Client: The target is ThiS, a thiamine biosynthesis protein from Verrucomicrobiota, and the binder is a nanobody.

Target sequence: MNISLNDEPHEIAEGMKLKDFLVKLDLDDFNGWAIAINENVIPRDTFHAVVLHEGDKLLLIQATQGG

Starting design: QVQLQESGGGLVQAGGSLRLSCAASGITISKYNAAWYRQTPGKQRERIAIIRYFGFTNYVDSVKGRFTISRDDAKNTMYLQMNSLIPEDTAVYYCNLRDVLTDDDESFWGRGTQVTVSS

Co-folded model of the target and the binder:
């Protein structure tokens, strides 16, 4: 299935969870990061339960002390 | 055919600096998660620095503040600036590109370059 991260297309496995997608990106430490799906910010404590769907638009936002 | 060519390794005294380069051909480095790994004899290869295709970086604690990963997209080249070297940094250093845009999860590796830090 196809999703986007910061407007970059990704082809991923059907039914992939948000946590598994972030681990695939080597993003297993979320201190300093936020993520939105279809303009809705996702709370960190829900990442393990969020399932990605065809056409989801993800936005990864670095916090101000990232760098 | 993808080729990754490391350079800049060698012998350096403790406290010295080296800059490693990984020049890529047949592949666009900025479309991949790019990383430096190192390996000492008898140990598993360790990822020490990463620059993701969207520009975010991370380092292992043992090199944080001493090493800097960077990328020059115009030269299709990744770098590792290594400062304040210690004998424990002695290893073979590998560059790695990992495809994170597709379901294939494909990786490409360089041949490695030796770094030796004398006390």
């Amino acid at each position: 299935m196809n999703i986007s991260l910061n407007d970059e297309p990704h082809e991923i496995a059907e039914g992939m969870k948000l946590k598994d997608f972030l681990v695939k990106l080597d993003l297993d430490d979320f201190n300093g990061w936020a993520i939105a799906i279809n303009e809705n910010v996702i709370p960190r404590d829900t990442f393990h339960a969020v399932v990605l769907h065809e056409g989801d638009k993800l936005l990864l936002i670095q916090a101000t002390q990232g760098g | 055919q993808v080729q990754l060519q490391e350079s800049g390794g060698g012998l350096v005294q403790a406290g010295g600096s080296l800059r490693l380069s990984c020049a890529a051909s047949g592949i666009t480095i900025s479309k991949y998660n790019a990383a430096w790994y190192r390996q000492t004899p008898g140990k598993q290869r360790e990822r020490i620095a990463i620059i993701r295709y969207f520009g975010f970086t991370n380092y292992v604690d043992s090199v944080k503040g001493r090493f800097t990963i960077s990328r020059d997209d115009a030269k299709n080249t990744m770098y590792l600036q290594m400062n304040s070297l210690i004998p424990e940094d002695t290893a073979v250093y590998y560059c790695n590109l990992r495809d994170v845009l597709t379901d294939d999860d494909e990786s490409f590796w360089g041949r490695g370059t030796q770094v030796t830090v004398s006390s």

How does the design sit?

Consultant: All structures and binding effects here are computed, not measured. Numbering runs sequentially along each chain. The binder's Asn33, Arg47 and Arg98 gather around the target's acidic Asp26. In CDR2, Phe54 and Phe56 cover a hydrophobic target patch including Leu5, Leu27, Trp33 and Leu60, while CDR3 makes backbone hydrogen bonds along the target strand at His10 and Glu11.

Client: What about changing phenylalanine 54 to alanine, with leucine 101 to lysine in CDR3?

Consultant: Predicted affinity falls, and no reliable binding mode emerges. Phe54 touches the target's Leu5, Leu27 and Leu60, and Leu101 its Glu8 and His10. Lost hydrophobic contact is plausible, but either change could be responsible.

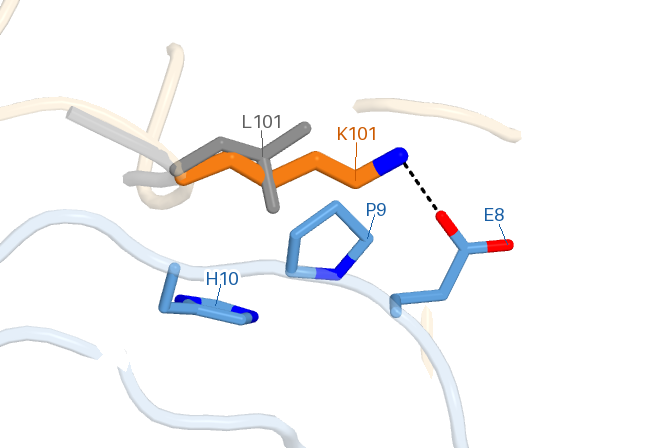
Leucine 101 to lysine near target Glu8, Pro9 and His10, with the old side chain gray, the new orange and target residues blue. The close-ups each come from a single predicted structure, whose polar contacts are dashed; the text counts only contacts that most of the models share.

Client: And phenylalanine 54 to serine with phenylalanine 56 to serine?

Consultant: Predicted affinity falls sharply, leaving the placement uncertain. Small polar serines probably cannot cover the target's leucines and Trp33 as the rings do, though the changes cannot be separated.

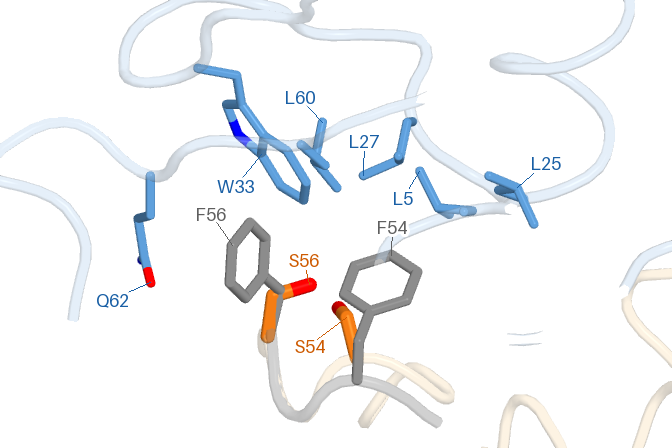
Phenylalanines 54 and 56 to serine, overlaid on the parent's pose, near target Leu5, Trp33 and Leu60.

Client: Tyrosine 53 to serine, in CDR2?

Consultant: This candidate's predicted affinity falls, without a dependable pose. Tyr53 lies against the target's Glu8 and His10 and hydrogen-bonds to the histidine. Serine keeps a hydroxyl but presumably lacks the reach and surface.

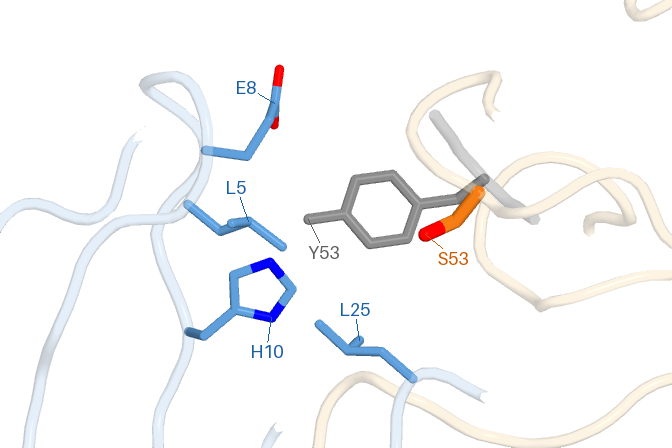
Tyrosine 53 to serine near target Glu8 and His10.

Client: Phenylalanine 56 to tryptophan, plus leucine 101 to serine?

Consultant: Predicted affinity is essentially unchanged, so the parent sequence stays. Tryptophan adds contact with the target's Leu27 and Ile61 and a hydrogen bond to Gln62. Serine loses leucine's contacts but keeps the backbone bond to target Glu11. The effects may cancel, or both may be small.

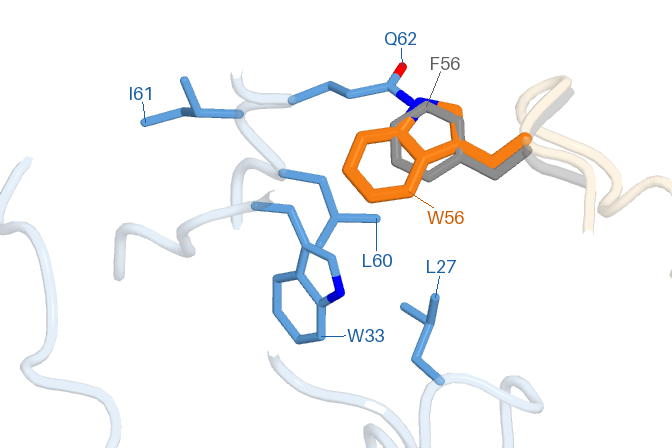
Phenylalanine 56 to tryptophan near target Leu27, Trp33, Ile61 and Gln62.

Client: Valine 100 to leucine, in CDR3?

Consultant: Predicted affinity falls steeply, and the complex becomes uncertain. Val100 touches the target's Leu25 while its backbone bonds to His10. A longer side chain may not fit without displacing that backbone.

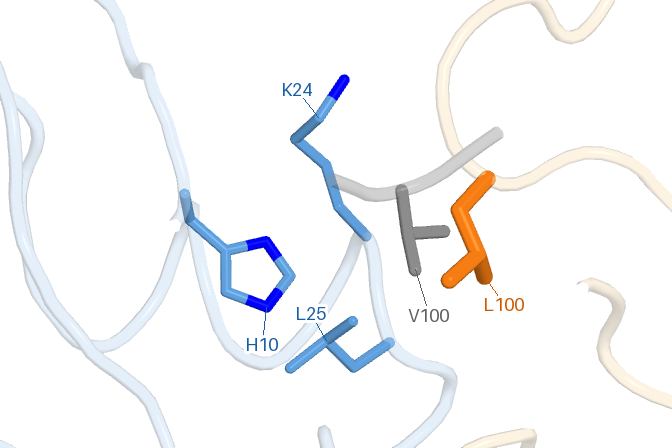
Valine 100 to leucine near target His10, Lys24 and Leu25.

Client: Arginine 98 to lysine, also in CDR3?

Consultant: Predicted affinity rises, making this the parent sequence. Lysine keeps the salt bridge to target Asp26 and the hydrogen bond to the Lys24 backbone. Elsewhere, Phe54 reaches target Leu25 and Asp105 pairs with target Lys24, so the slimmer side chain may let the loops settle better.

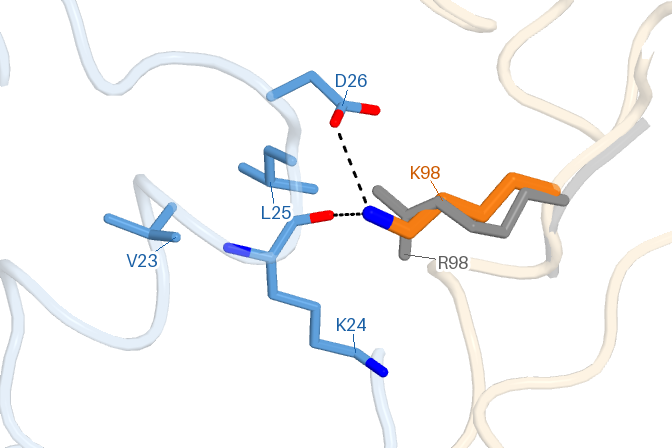
Arginine 98 to lysine near target Lys24 and Asp26.

Client: Isoleucine 50 to lysine, in CDR2?

Consultant: There is a large fall in predicted affinity, with no trustworthy pose. Ile50 rests against the target's Asp26. Lysine sounds complementary, but Arg47 and Lys98 already serve that acid, and another positive charge may crowd them.

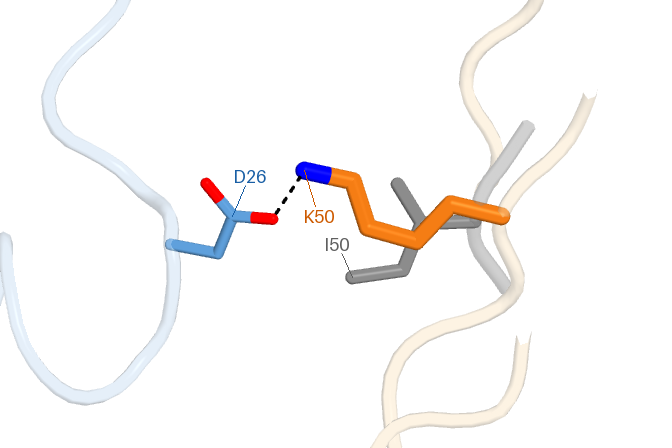
Isoleucine 50 to lysine beside target Asp26.

Client: Arginine 52 to tyrosine, in the same loop?

Consultant: Predicted affinity falls. Arginine bonds to the target backbone at Leu25 and Asp26; tyrosine keeps only the latter bond, though it adds contact with Trp33. The binder's Asn33 and Ile50 also lose hold of Asp26, and the gains apparently do not compensate.

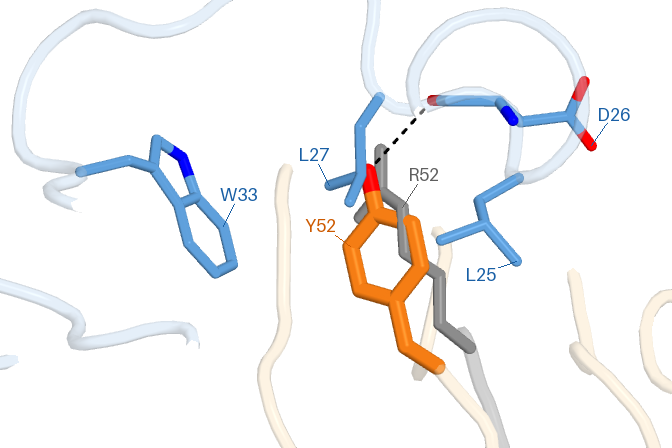
Arginine 52 to tyrosine near target Leu25, Asp26 and Trp33.

Client: Tyrosine 53 to aspartate?

Consultant: Predicted affinity falls heavily, and the binder has no clear placement. The ring against target His10 disappears, as with serine, and the added negative charge probably repels target Glu8.

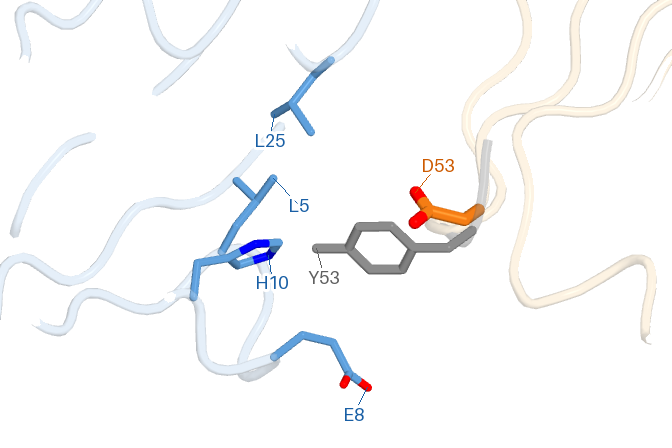
Tyrosine 53 to aspartate near target Glu8 and His10.

Client: Threonine 102 to alanine, in CDR3?

Consultant: The candidate shows a steep fall in predicted affinity and no reliable pose. Thr102 bonds to target Lys24 through its backbone, which alanine retains, so the contacts do not explain this. Threonine may help shape the loop.

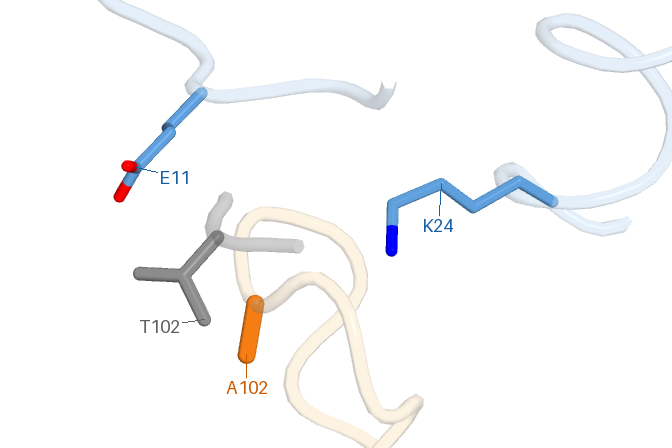
Threonine 102 to alanine, overlaid on the parent's pose, near target Glu11 and Lys24.

Client: Arginine 52 to phenylalanine, with phenylalanine 56 to glycine?

Consultant: Predicted affinity rises, and both changes join the parent sequence. Phe52 trades arginine's hydrogen bonds for ring contact with target Asp26, Leu27 and Trp33, while Gly56 only grazes the surface. Although some contacts around Asp26 go, Phe54 reaches target Trp33, the Thr57 backbone bonds to target Gln62, and Asn58 bonds to the target's Asp29 backbone. CDR2 seems to reseat, but neither change can be credited alone.

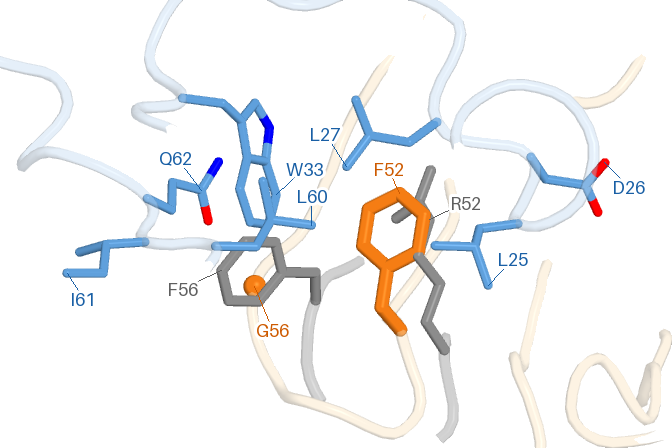
Arginine 52 to phenylalanine and phenylalanine 56 to glycine near target Leu27, Trp33 and Gln62.

Client: Phenylalanine 52 to histidine, with phenylalanine 54 to methionine?

Consultant: Predicted affinity falls a long way, with the pose unresolved. Both rings meet the target's Trp33 and neighboring leucines. Polar histidine, flexible methionine or both may suit that patch less well.

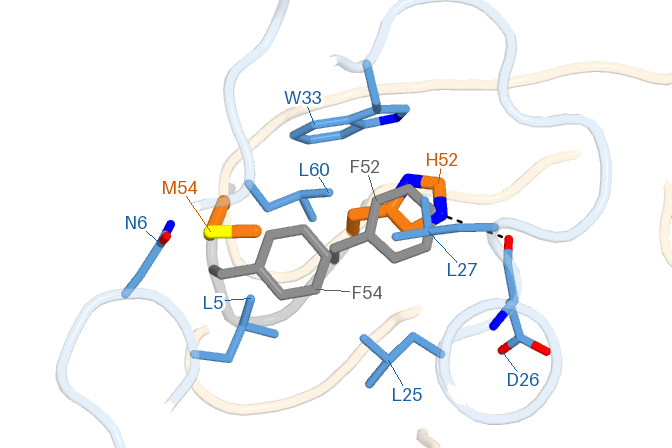
Phenylalanine 52 to histidine and phenylalanine 54 to methionine near target Leu27, Trp33 and Leu60.

Client: Asparagine 33 to aspartate, in CDR1?

Consultant: Predicted affinity falls sharply. Asparagine hydrogen-bonds to the target's Leu25 backbone. Aspartate loses that bond and puts a negative charge near target Asp26, making repulsion a likely cause.

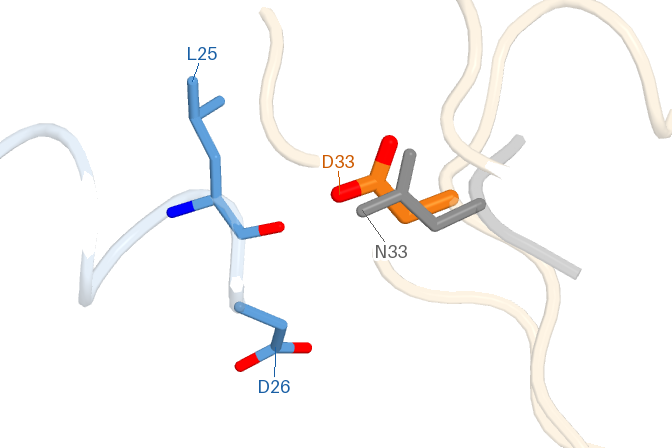
Asparagine 33 to aspartate near target Leu25 and Asp26.

Client: Phenylalanine 52 to tyrosine, with lysine 98 to arginine?

Consultant: Predicted affinity falls for this pair. Tyrosine keeps the ring contacts and adds a bond to the target's Asp26 backbone. Arginine keeps the salt bridge and bonds to the target's Lys24 backbone, but loses lysine's close fit against Asp26. Extra hydrogen bonds evidently guarantee nothing, and either change could be at fault.

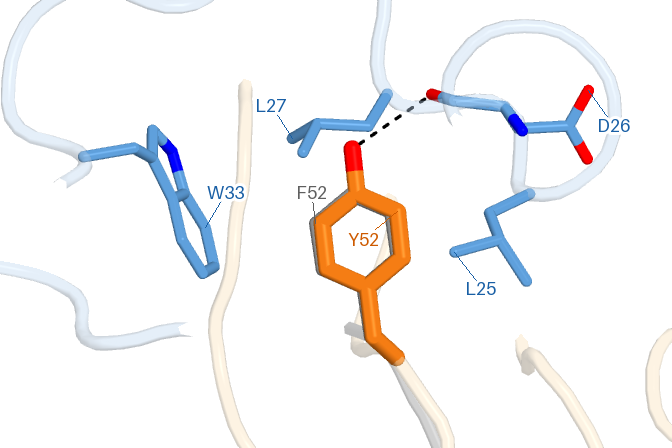
Phenylalanine 52 to tyrosine near target Asp26, Leu27 and Trp33.

Client: Tyrosine 53 to isoleucine, with valine 100 to glutamate?

Consultant: A large fall in predicted affinity follows, and no convincing complex forms. Isoleucine cannot make tyrosine's hydrogen bond to target His10, and glutamate puts charge where valine meets target Leu25. Either might be costly.

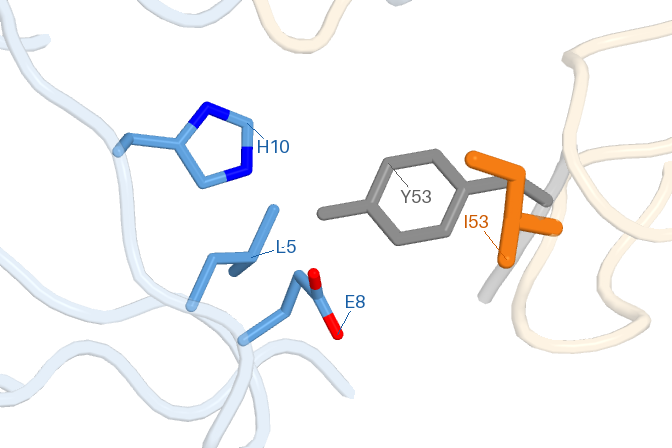
Tyrosine 53 to isoleucine, overlaid on the parent's pose, near target Leu5, Glu8 and His10.

Client: Tyrosine 53 to glutamine, with glycine 56 to glutamine?

Consultant: Predicted affinity falls substantially, leaving the pose in doubt. Gln53 lacks the ring that meets target Leu5, Glu8 and His10, while Gln56 adds bulk near target Trp33 and Gln62. Their separate effects are unknown.

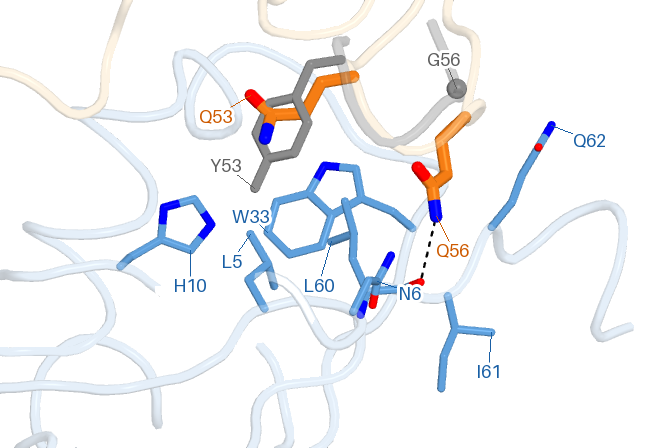
Tyrosine 53 and glycine 56 to glutamine near target His10, Trp33 and Gln62.

Client: Aspartate 103 to isoleucine, in CDR3?

Consultant: Predicted affinity rises greatly, and this candidate becomes the parent sequence. Aspartate here makes little contact with target Glu11 and Lys24. Isoleucine lies against target Ile12 and restores the starting design's backbone bond to Glu11, while Lys98 regains its bond to the Lys24 backbone. Replacing an acid near a glutamate with a hydrophobic, strand-favoring residue probably steadies the pairing.

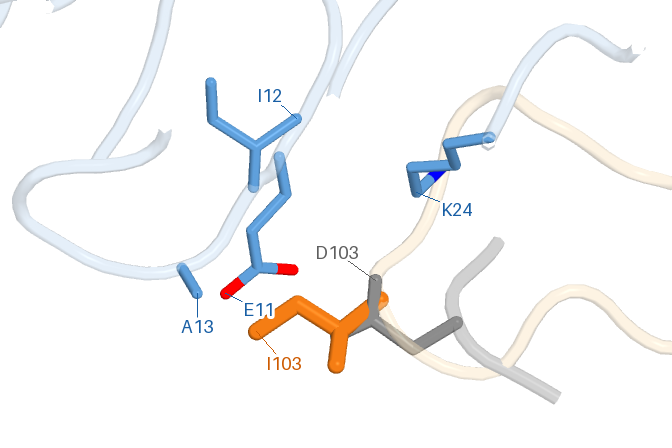
Aspartate 103 to isoleucine near target Glu11, Ile12 and Lys24.

Client: Asparagine 58 to glutamine, in CDR2?

Consultant: Predicted affinity falls. Asparagine bonds to the target's Trp33 and Asp29 backbone; glutamine swaps Trp33 for the Asp28 backbone. Thr57 loses its bond to target Gln62 and the framework's Lys64 its salt bridge to Asp29, suggesting that the extra length shifts this edge.

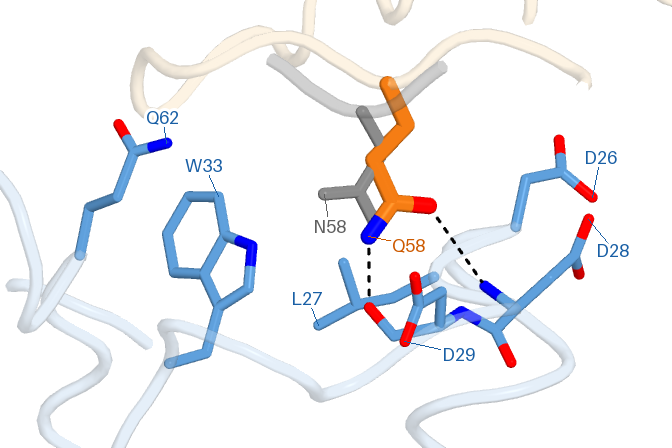
Asparagine 58 to glutamine near target Asp28, Asp29 and Trp33.

Client: Lysine 98 to arginine on its own?

Consultant: Again, predicted affinity falls. Arginine keeps the salt bridge and hydrogen bond but sits less snugly against target Asp26. With charge unchanged, shape seems to matter.

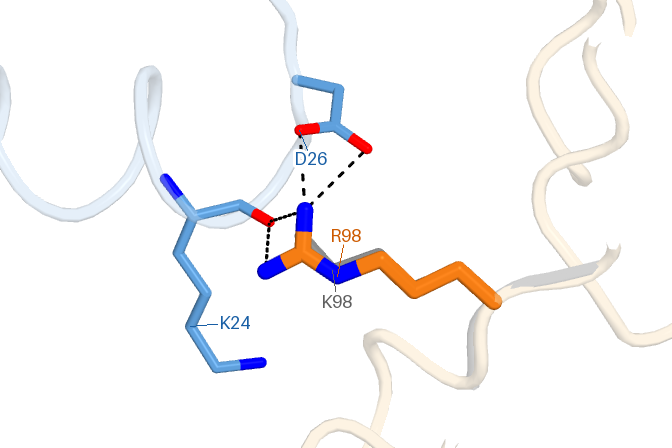
Lysine 98 to arginine near target Lys24 and Asp26.

Client: Which design comes out best overall?

Consultant: The one carrying arginine 52 to phenylalanine, phenylalanine 56 to glycine, arginine 98 to lysine and aspartate 103 to isoleucine. Its predicted affinity is far above the starting design's, and its interface is modelled with confidence.

Final design: QVQLQESGGGLVQAGGSLRLSCAASGITISKYNAAWYRQTPGKQRERIAIIFYFGGTNYVDSVKGRFTISRDDAKNTMYLQMNSLIPEDTAVYYCNLKDVLTIDDESFWGRGTQVTVSS

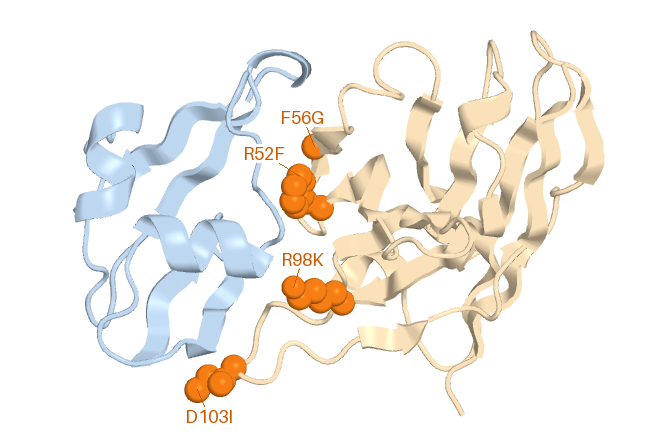
The whole final complex, target pale blue and binder pale orange, with side chains that differ from the start as orange spheres.

Client: So what does this target want from a binder?

Consultant: Around target Asp26, the predictions favor Arg47, lysine at 98 and neutral Asn33. Over the target's hydrophobic patch they favor phenylalanines at 52 and 54, with glycine at 56 accompanying Phe52, and the short amide of Asn58 at its edge. Tyr53 suits target Glu8 and His10. CDR3 does best pairing its backbone with the target strand, keeping compact Val100 and Thr102 and setting Ile103 against target Ile12. The predictions argue against acids at 33, 53 or 103, lysine at 50, longer side chains at 58 or 100, and stripping the rings from 53 or 54.